An isoleucine set between two cysteines, in a Cys-Ile-Pro-Cys motif, marks the site on this target, a bacterial thioredoxin. The binder is an 88-residue minibinder whose two helices are joined by a long loop. All structures and effects here are computed, with each verdict resting on a predicted interface and none on an experiment.

Target sequence: MRLLMIAAMLLLTTTAMAEIPSATDAVISQALTSGKPTVIDLGARTCIPCKKMAPILEGLSREYRSKASVLFIDVHEDKAAASKFRVQMIPTQIFFNGQGKEVKRHVGFMDRTDIVKELKAAGLK

Starting binder: DLLFFIVYAPFARMRARVRREIEYLDREINRLGPKHKSAYPLEEPKNPELRRRMRRIEELFREDDRLKKILYYMQIAFKIYHLMELLN

The two are predicted to dock like this:
């Protein structure tokens, strides 16, 4: 009984501390060829507006799992990402339509309502 | 419970102080930085005042994360201890 309770608490703490992992190139490529709209947030875990994005992205990722791709790239983990996407400021959100074409980008903190609005413009149903 | 307060409170106060300094530096970075509010530049800025504040806030974020983990694990250890006492 005690070992099961300790294991359960450790498992809960692991899930409670989890943030959206930084997307790999494979995950990004799959999202952009999926036929669904995609938002990619380029940011870091050491900037306040970037940290404010994290719970918003997590919630949207869960809510729109089947209808859109909500991705995060940590530019300190993926040092080439900022150059590849031509990003000079973080956080930056880049929106892609269902054909994988960039249709909009926004620099700075972006709340849930505005992200959903741009996803709808990119093809979210 | 007294032992918990003796050990936990100093770390909680330290974290609160760190977080207040982070908030101050964030306002300074937004004041001194590019016109894009709520965003940080990736390249190290040429302005030495802005550069110092961005370096400092990064240090404080690391300290905040360390303190957050310390406080979290202390809370978990305290909960486990009390559950074990109740089961005995």
């Amino acid at each position: 009984m005690r070992l099961l309770m300790i294991a359960a608490m450790l498992l809960l703490t692991t899930t409670a501390m989890a943030e959206i992992p930084s997307a790999t190139d494979a995950v990004i490529s799959q999202a952009l060829t999926s036929g669904k709209p995609t938002v990619i947030d380029l940011g870091a875990r050491t900037c306040i507006p970037c940290k404010k994005m994290a719970p918003i992205l997590e919630g949207l990722s869960r809510e729109y799992r089947s209808k859109a791709s909500v991705l995060f790239i940590d530019v300190h983990e993926d040092k080439a990402a900022a150059s590849k996407f031509r990003v000079q400021m973080i956080p930056t959100q880049i929106f892609f339509n269902g054909q994988g074409k960039e249709v909009k980008r926004h620099v700075g903190f972006m709340d849930r309502t505005d992200i959903v609005k741009e996803l709808k413009a990119a093809g979210l149903k | 419970d007294l032992l918990f307060f003796i050990v936990y409170a100093p770390f909680a106060r330290m974290r609160a102080r760190v977080r207040r300094e982070i908030e101050y530096l964030d306002r300074e970075i937004n004041r001194l930085g590019p016109k894009h509010k709520s965003a940080y530049p990736l390249e190290e800025p040429k302005n030495p005042e802005l550069r110092r504040r961005m370096r400092r806030i990064e240090e404080l974020f690391r300290e905040d994360d360390r303190l957050k983990k310390i406080l979290y694990y202390m809370q978990i250890a305290f909960k486990i201890y009390h559950l074990m006492e109740l089961l005995n």

Each trial is compared with the parent, the best design so far. Replacements are always in the binder, and the residues they touch belong to the target.

The first trial changes Tyr40 to Val in the loop, where the tyrosine rests against Cys47 and Pro49 and shares a backbone hydrogen bond with Ile90. The predicted effect is neutral. Valine loses Pro49 but keeps Cys47 and the hydrogen bond, which suggests that the ring is dispensable in this parent.

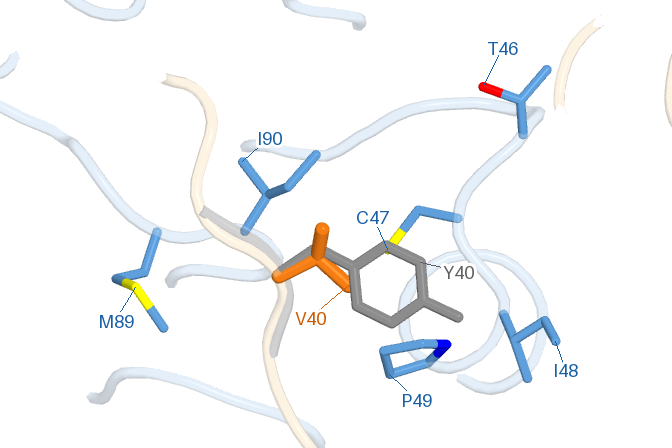
Tyr40 to Val near target Cys47, Pro49 and Ile90, with the old side chain gray, the new one orange and target residues blue. Throughout, dashed lines are the polar contacts of just the one model drawn; only those that persist from model to model count as bonds in the text.

In the second helix, Phe61 to Tyr alters a ring that lies against Thr46, Cys47, Ile48 and Lys51. Here the predicted effect is negative, and the binder can no longer be placed reliably. The added hydroxyl may be hard to accommodate at a closely packed position.

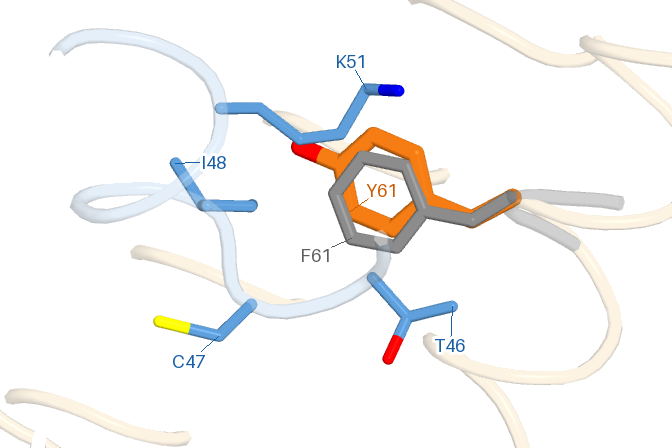
Phe61 to Tyr beside target Thr46, Cys47, Ile48 and Lys51.

Tyr40 to Leu returns to the ring that covers Cys47 and Pro49. The predicted effect is negligible. Like valine, leucine retains Cys47 and the bond to Ile90, which apparently suffices even though binder Leu42 loses touch with Val75 and Val87.

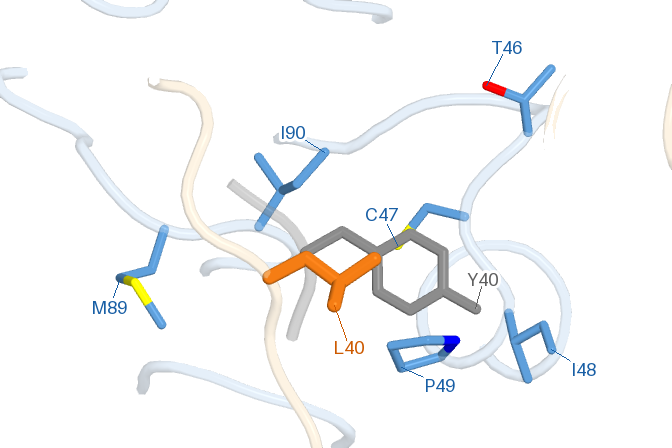
Tyr40 to Leu near target Cys47, Pro49 and Ile90.

Pro34 to Tyr replaces a loop residue that leans on Met89, with a neutral predicted effect. The tyrosine finds no lasting partner, so the proline's contact probably contributes little.

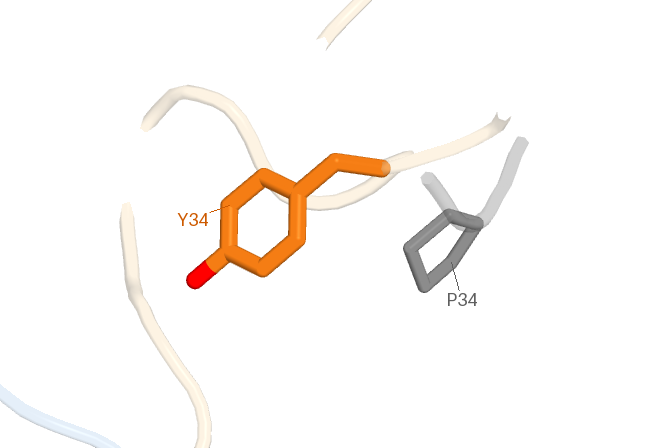
Pro34 to Tyr, with the old binder laid onto the new pose and no target residue close enough to draw.

Near the end of the second helix, Leu83 to Gln puts a polar amide where leucine meets Met5 and Met9. The predicted effect is again neutral. Glutamine holds neither methionine, implying that this hydrophobic contact is peripheral.

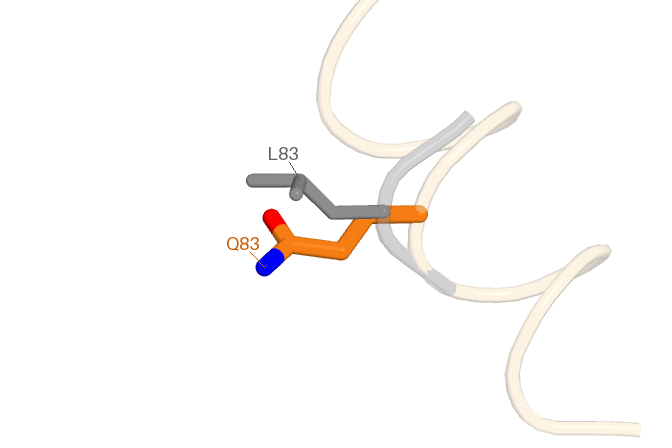
Leu83 to Gln, with the old binder overlaid on the new pose and no target residue within drawing range.

Tyr40 to Trp enlarges the ring over Cys47 and Pro49. This too has no appreciable predicted effect. The indole keeps the tyrosine's contacts and also reaches Ile48, while binder Pro34 leaves Met89; wider coverage alone seems to bring no advantage here.

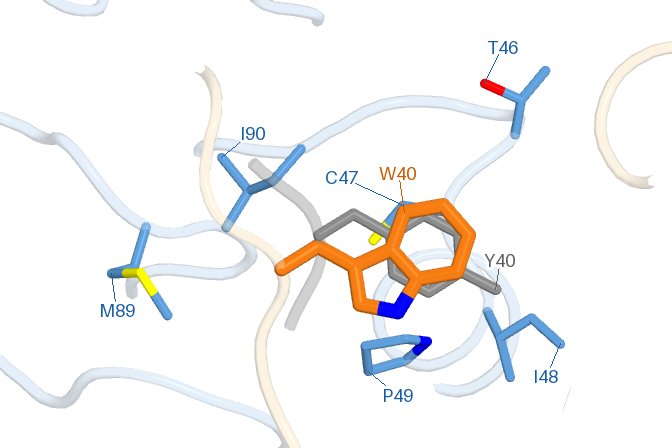
Tyr40 to Trp near target Cys47, Ile48, Pro49 and Ile90.

The next trial pairs Asp26 to Pro with Ser38 to Ala. The aspartate touches Ile48 from the first helix, while the loop serine lies against Phe109 and bonds to its backbone. Their joint predicted effect is negative, and no dependable pose emerges. Proline lacks an amide hydrogen and could disrupt the helix, but the two replacements cannot be separated.

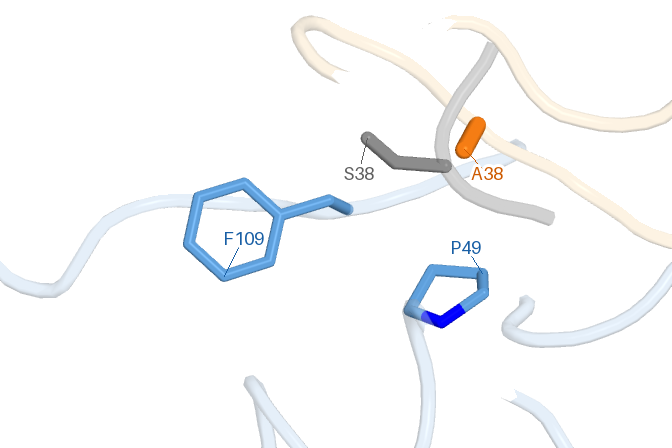
Ser38 to Ala near target Pro49 and Phe109.

Ala39 to Asn changes a small loop residue whose methyl group sits against Met89. The predicted effect is negative. The binder's placement becomes uncertain, so contacts offer no explanation, though a larger, polar group may fit poorly between neighbours that both bond to the target's backbone.

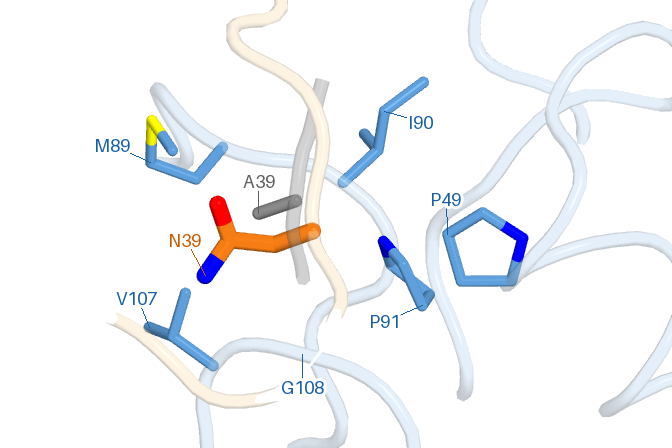
Ala39 to Asn among target Met89, Ile90, Pro91 and Gly108.

Phe61 to Ile exchanges the ring against Thr46, Cys47, Ile48 and Lys51 for a branched aliphatic group. The predicted effect is strongly positive, and this variant becomes the parent. Isoleucine touches Thr46, Ile48 and Lys51, and binder Arg62 now reaches Thr46. Taken with the tyrosine result, this suggests that a compact hydrophobic side chain lets the helix settle better against the cysteine motif.

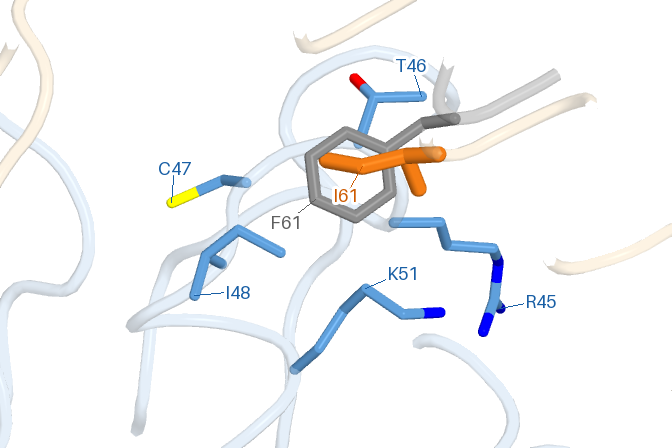
Phe61 to Ile beside target Thr46, Cys47, Ile48 and Lys51.

Met84 to Ala shortens a second-helix residue that touches Ile6. Against the new parent, the predicted effect is neutral. Alanine makes no stable contact, and binder Ser38 and Lys69 lose their packing with Phe109 and Met17, respectively. As at position 83, the long side chain appears expendable.

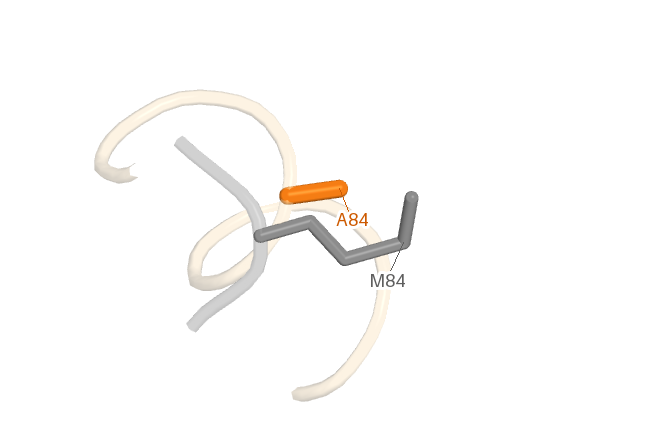
Met84 to Ala, with the old binder superposed on the new pose and no target residue near enough to show.

Lys35 to His and Tyr40 to Trp are then made together in the loop. The lysine has no regular target partner, whereas the tyrosine covers Cys47 and Pro49. The predicted effect is positive, and both replacements are carried forward. Trp40 adds Ile48, His35 makes no steady contact, and binder Ile22, Pro34 and His36 lose their contacts with Ile48, Met89 and Val107, respectively. Since tryptophan alone is neutral in the starting design, the gain could come from histidine, from the pair, or from tryptophan in the presence of Ile61.

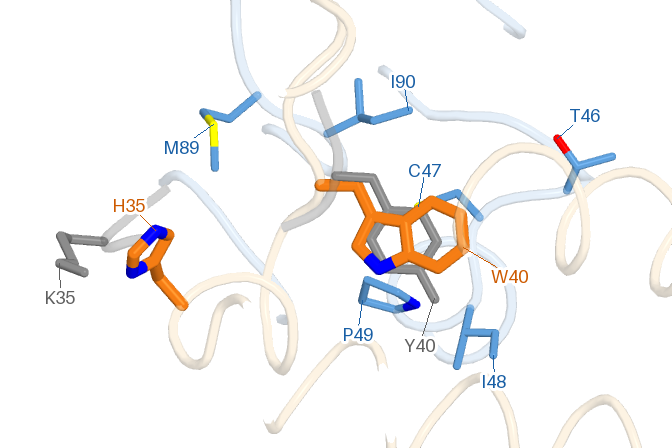
Tyr40 to Trp and Lys35 to His, with target Cys47, Ile48, Pro49 and Ile90.

Another pair combines Trp40 to Val, at the ring spanning Cys47, Ile48 and Pro49, with Glu58 to Thr, at a second-helix contact with Thr46. Together they have a negative predicted effect. Thr58 still touches Thr46, while Val40 meets Cys47 and Ile90 and keeps the backbone bond but gives up Ile48 and Pro49. That lost coverage is a plausible cause, although position 58 may share responsibility.

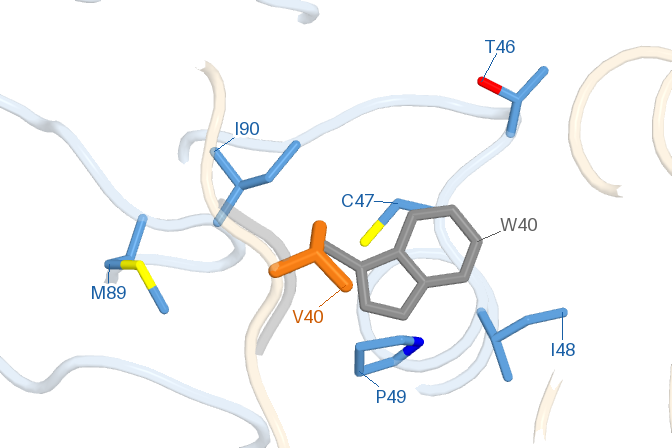
Trp40 to Val near target Cys47, Ile48, Pro49 and Ile90.

Ala39 to Leu places a bigger hydrophobic group at the contact with Met89. The predicted effect is negative, even though leucine keeps Met89 and adds Gly108. With both asparagine and leucine disfavored, size is a likelier constraint than polarity.

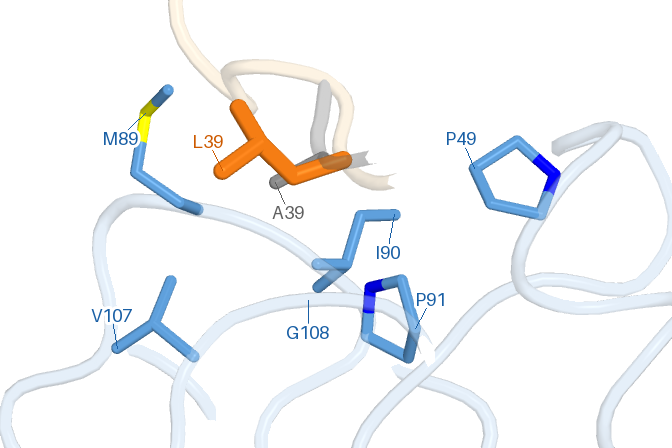
Ala39 to Leu among target Met89, Pro91, Val107 and Gly108.

Next door, Ser38 to Met changes the residue bonded to the backbone of Phe109. The predicted effect is neutral. Methionine preserves the bond and lies against Phe109, while binder Ile61 loses Ile48 and Leu83 loses Met9. An interaction made through the main chain can presumably survive quite different side chains.

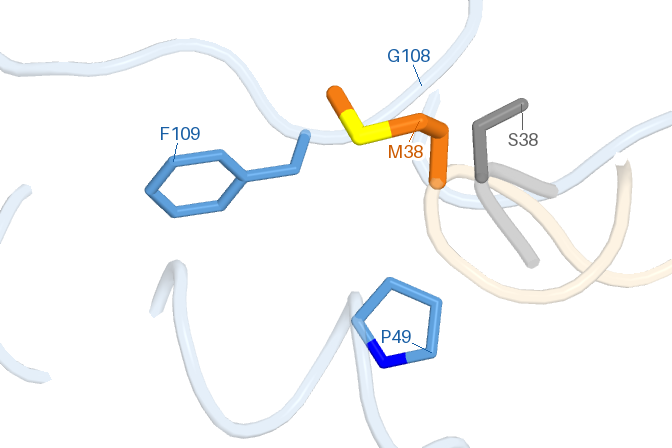
Ser38 to Met near target Pro49, Gly108 and Phe109.

Ile57 to Ala trims a second-helix side chain that touches Ile48. Its predicted effect is positive, and Ala57 joins the parent. Alanine still reaches Ile48, binder Ile22 and Pro34 regain Ile48 and Met89, and binder Asp26 forms a salt bridge with Lys52. Removing bulk may allow both helices to close around the target's isoleucine.

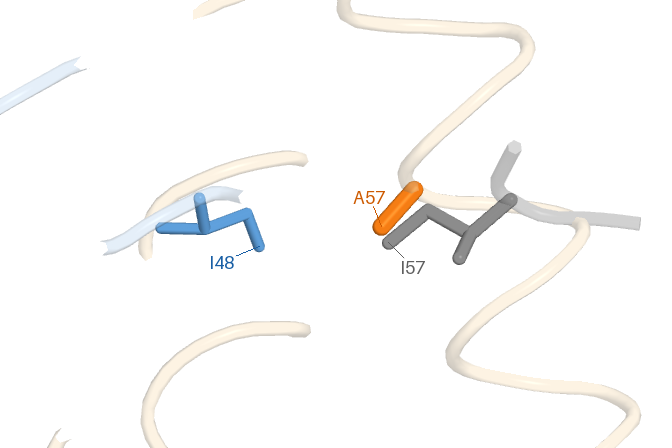
Ile57 to Ala beside target Ile48.

Leu87 to Pro falls at the tip of the second helix, where leucine touches Arg2 and hydrogen bonds to it through the binder's backbone. The predicted effect is negligible. Proline only grazes Arg2, but the backbone of binder Leu86 takes up the bond, which may compensate.

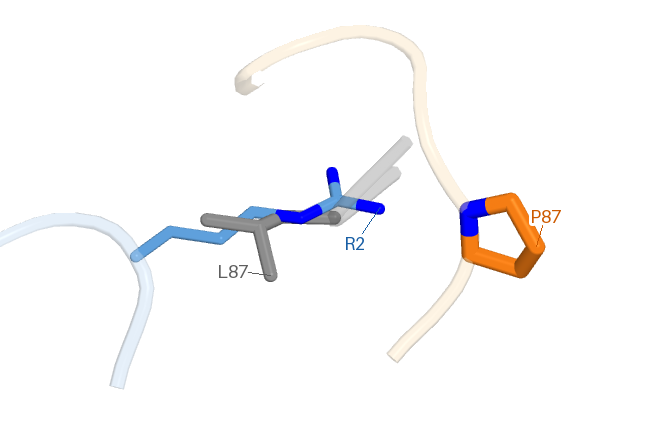
Leu87 to Pro near target Arg2, with the old binder laid onto the new pose.

Leu42 to Ile moves the branch point of a loop residue that contacts Val87, Gln88 and Ile90 and pairs with the backbone of Gln88. The predicted effect is neutral. Isoleucine keeps all of these and adds Val75, so this hydrophobic patch seems to accept either shape.

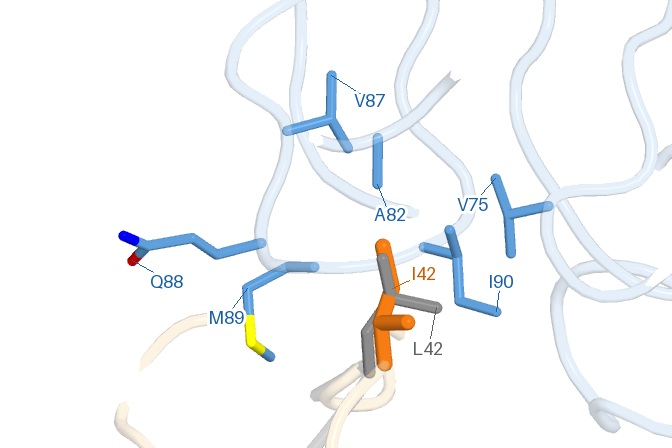
Leu42 to Ile among target Val75, Val87, Gln88 and Ile90.

Trp40 to Thr puts a small polar residue in place of the indole over Cys47, Ile48 and Pro49. The predicted effect is negative. Only the backbone bond to Ile90 survives at this position, and binder Leu42 loses Val87. Every tolerated residue here at least touches Cys47, so the position probably needs some nonpolar packing in addition to its hydrogen bond.

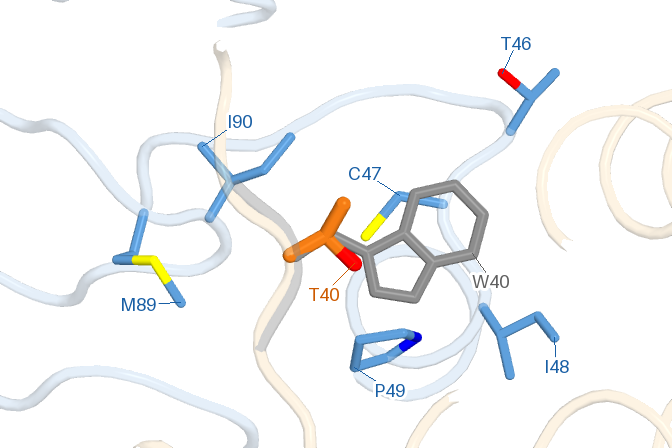
Trp40 to Thr near target Cys47, Ile48, Pro49 and Ile90.

The best design overall carries Lys35 to His, Tyr40 to Trp, Ile57 to Ala and Phe61 to Ile. Relative to the start, their combined predicted effect is strongly positive, and the interface is modelled with confidence.

Final binder: DLLFFIVYAPFARMRARVRREIEYLDREINRLGPHHKSAWPLEEPKNPELRRRMRRAEELIREDDRLKKILYYMQIAFKIYHLMELLN

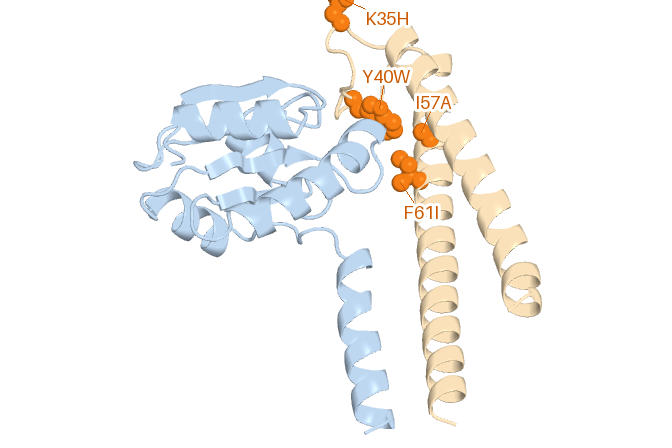
The final complex, with the target pale blue, the binder pale orange and side chains that differ from the start as orange spheres.

The predictions favor a binder that surrounds target Ile48 and the cysteine motif without crowding them. On the binder's second helix, this means a compact hydrophobic residue at position 61, where isoleucine gives the largest gain, and a small one at 57. In the final model, binder Asp26 and Asp65 flank this core with salt bridges to target Lys52 and Lys51.

The binder's loop supplies backbone hydrogen bonds from positions 38, 40 and 42 to target Phe109, Ile90 and Gln88. The favored side chains are alanine at 39, leucine or isoleucine at 42, and a largely nonpolar residue at 40, which in the best design is tryptophan accompanied by His35. Binder positions 34, 83, 84 and 87 tolerate the replacements tried, and 38 accepts methionine. The predictions argue against aromatic rings at 61, larger residues at 39, threonine at 40 and, less certainly, proline within the first helix.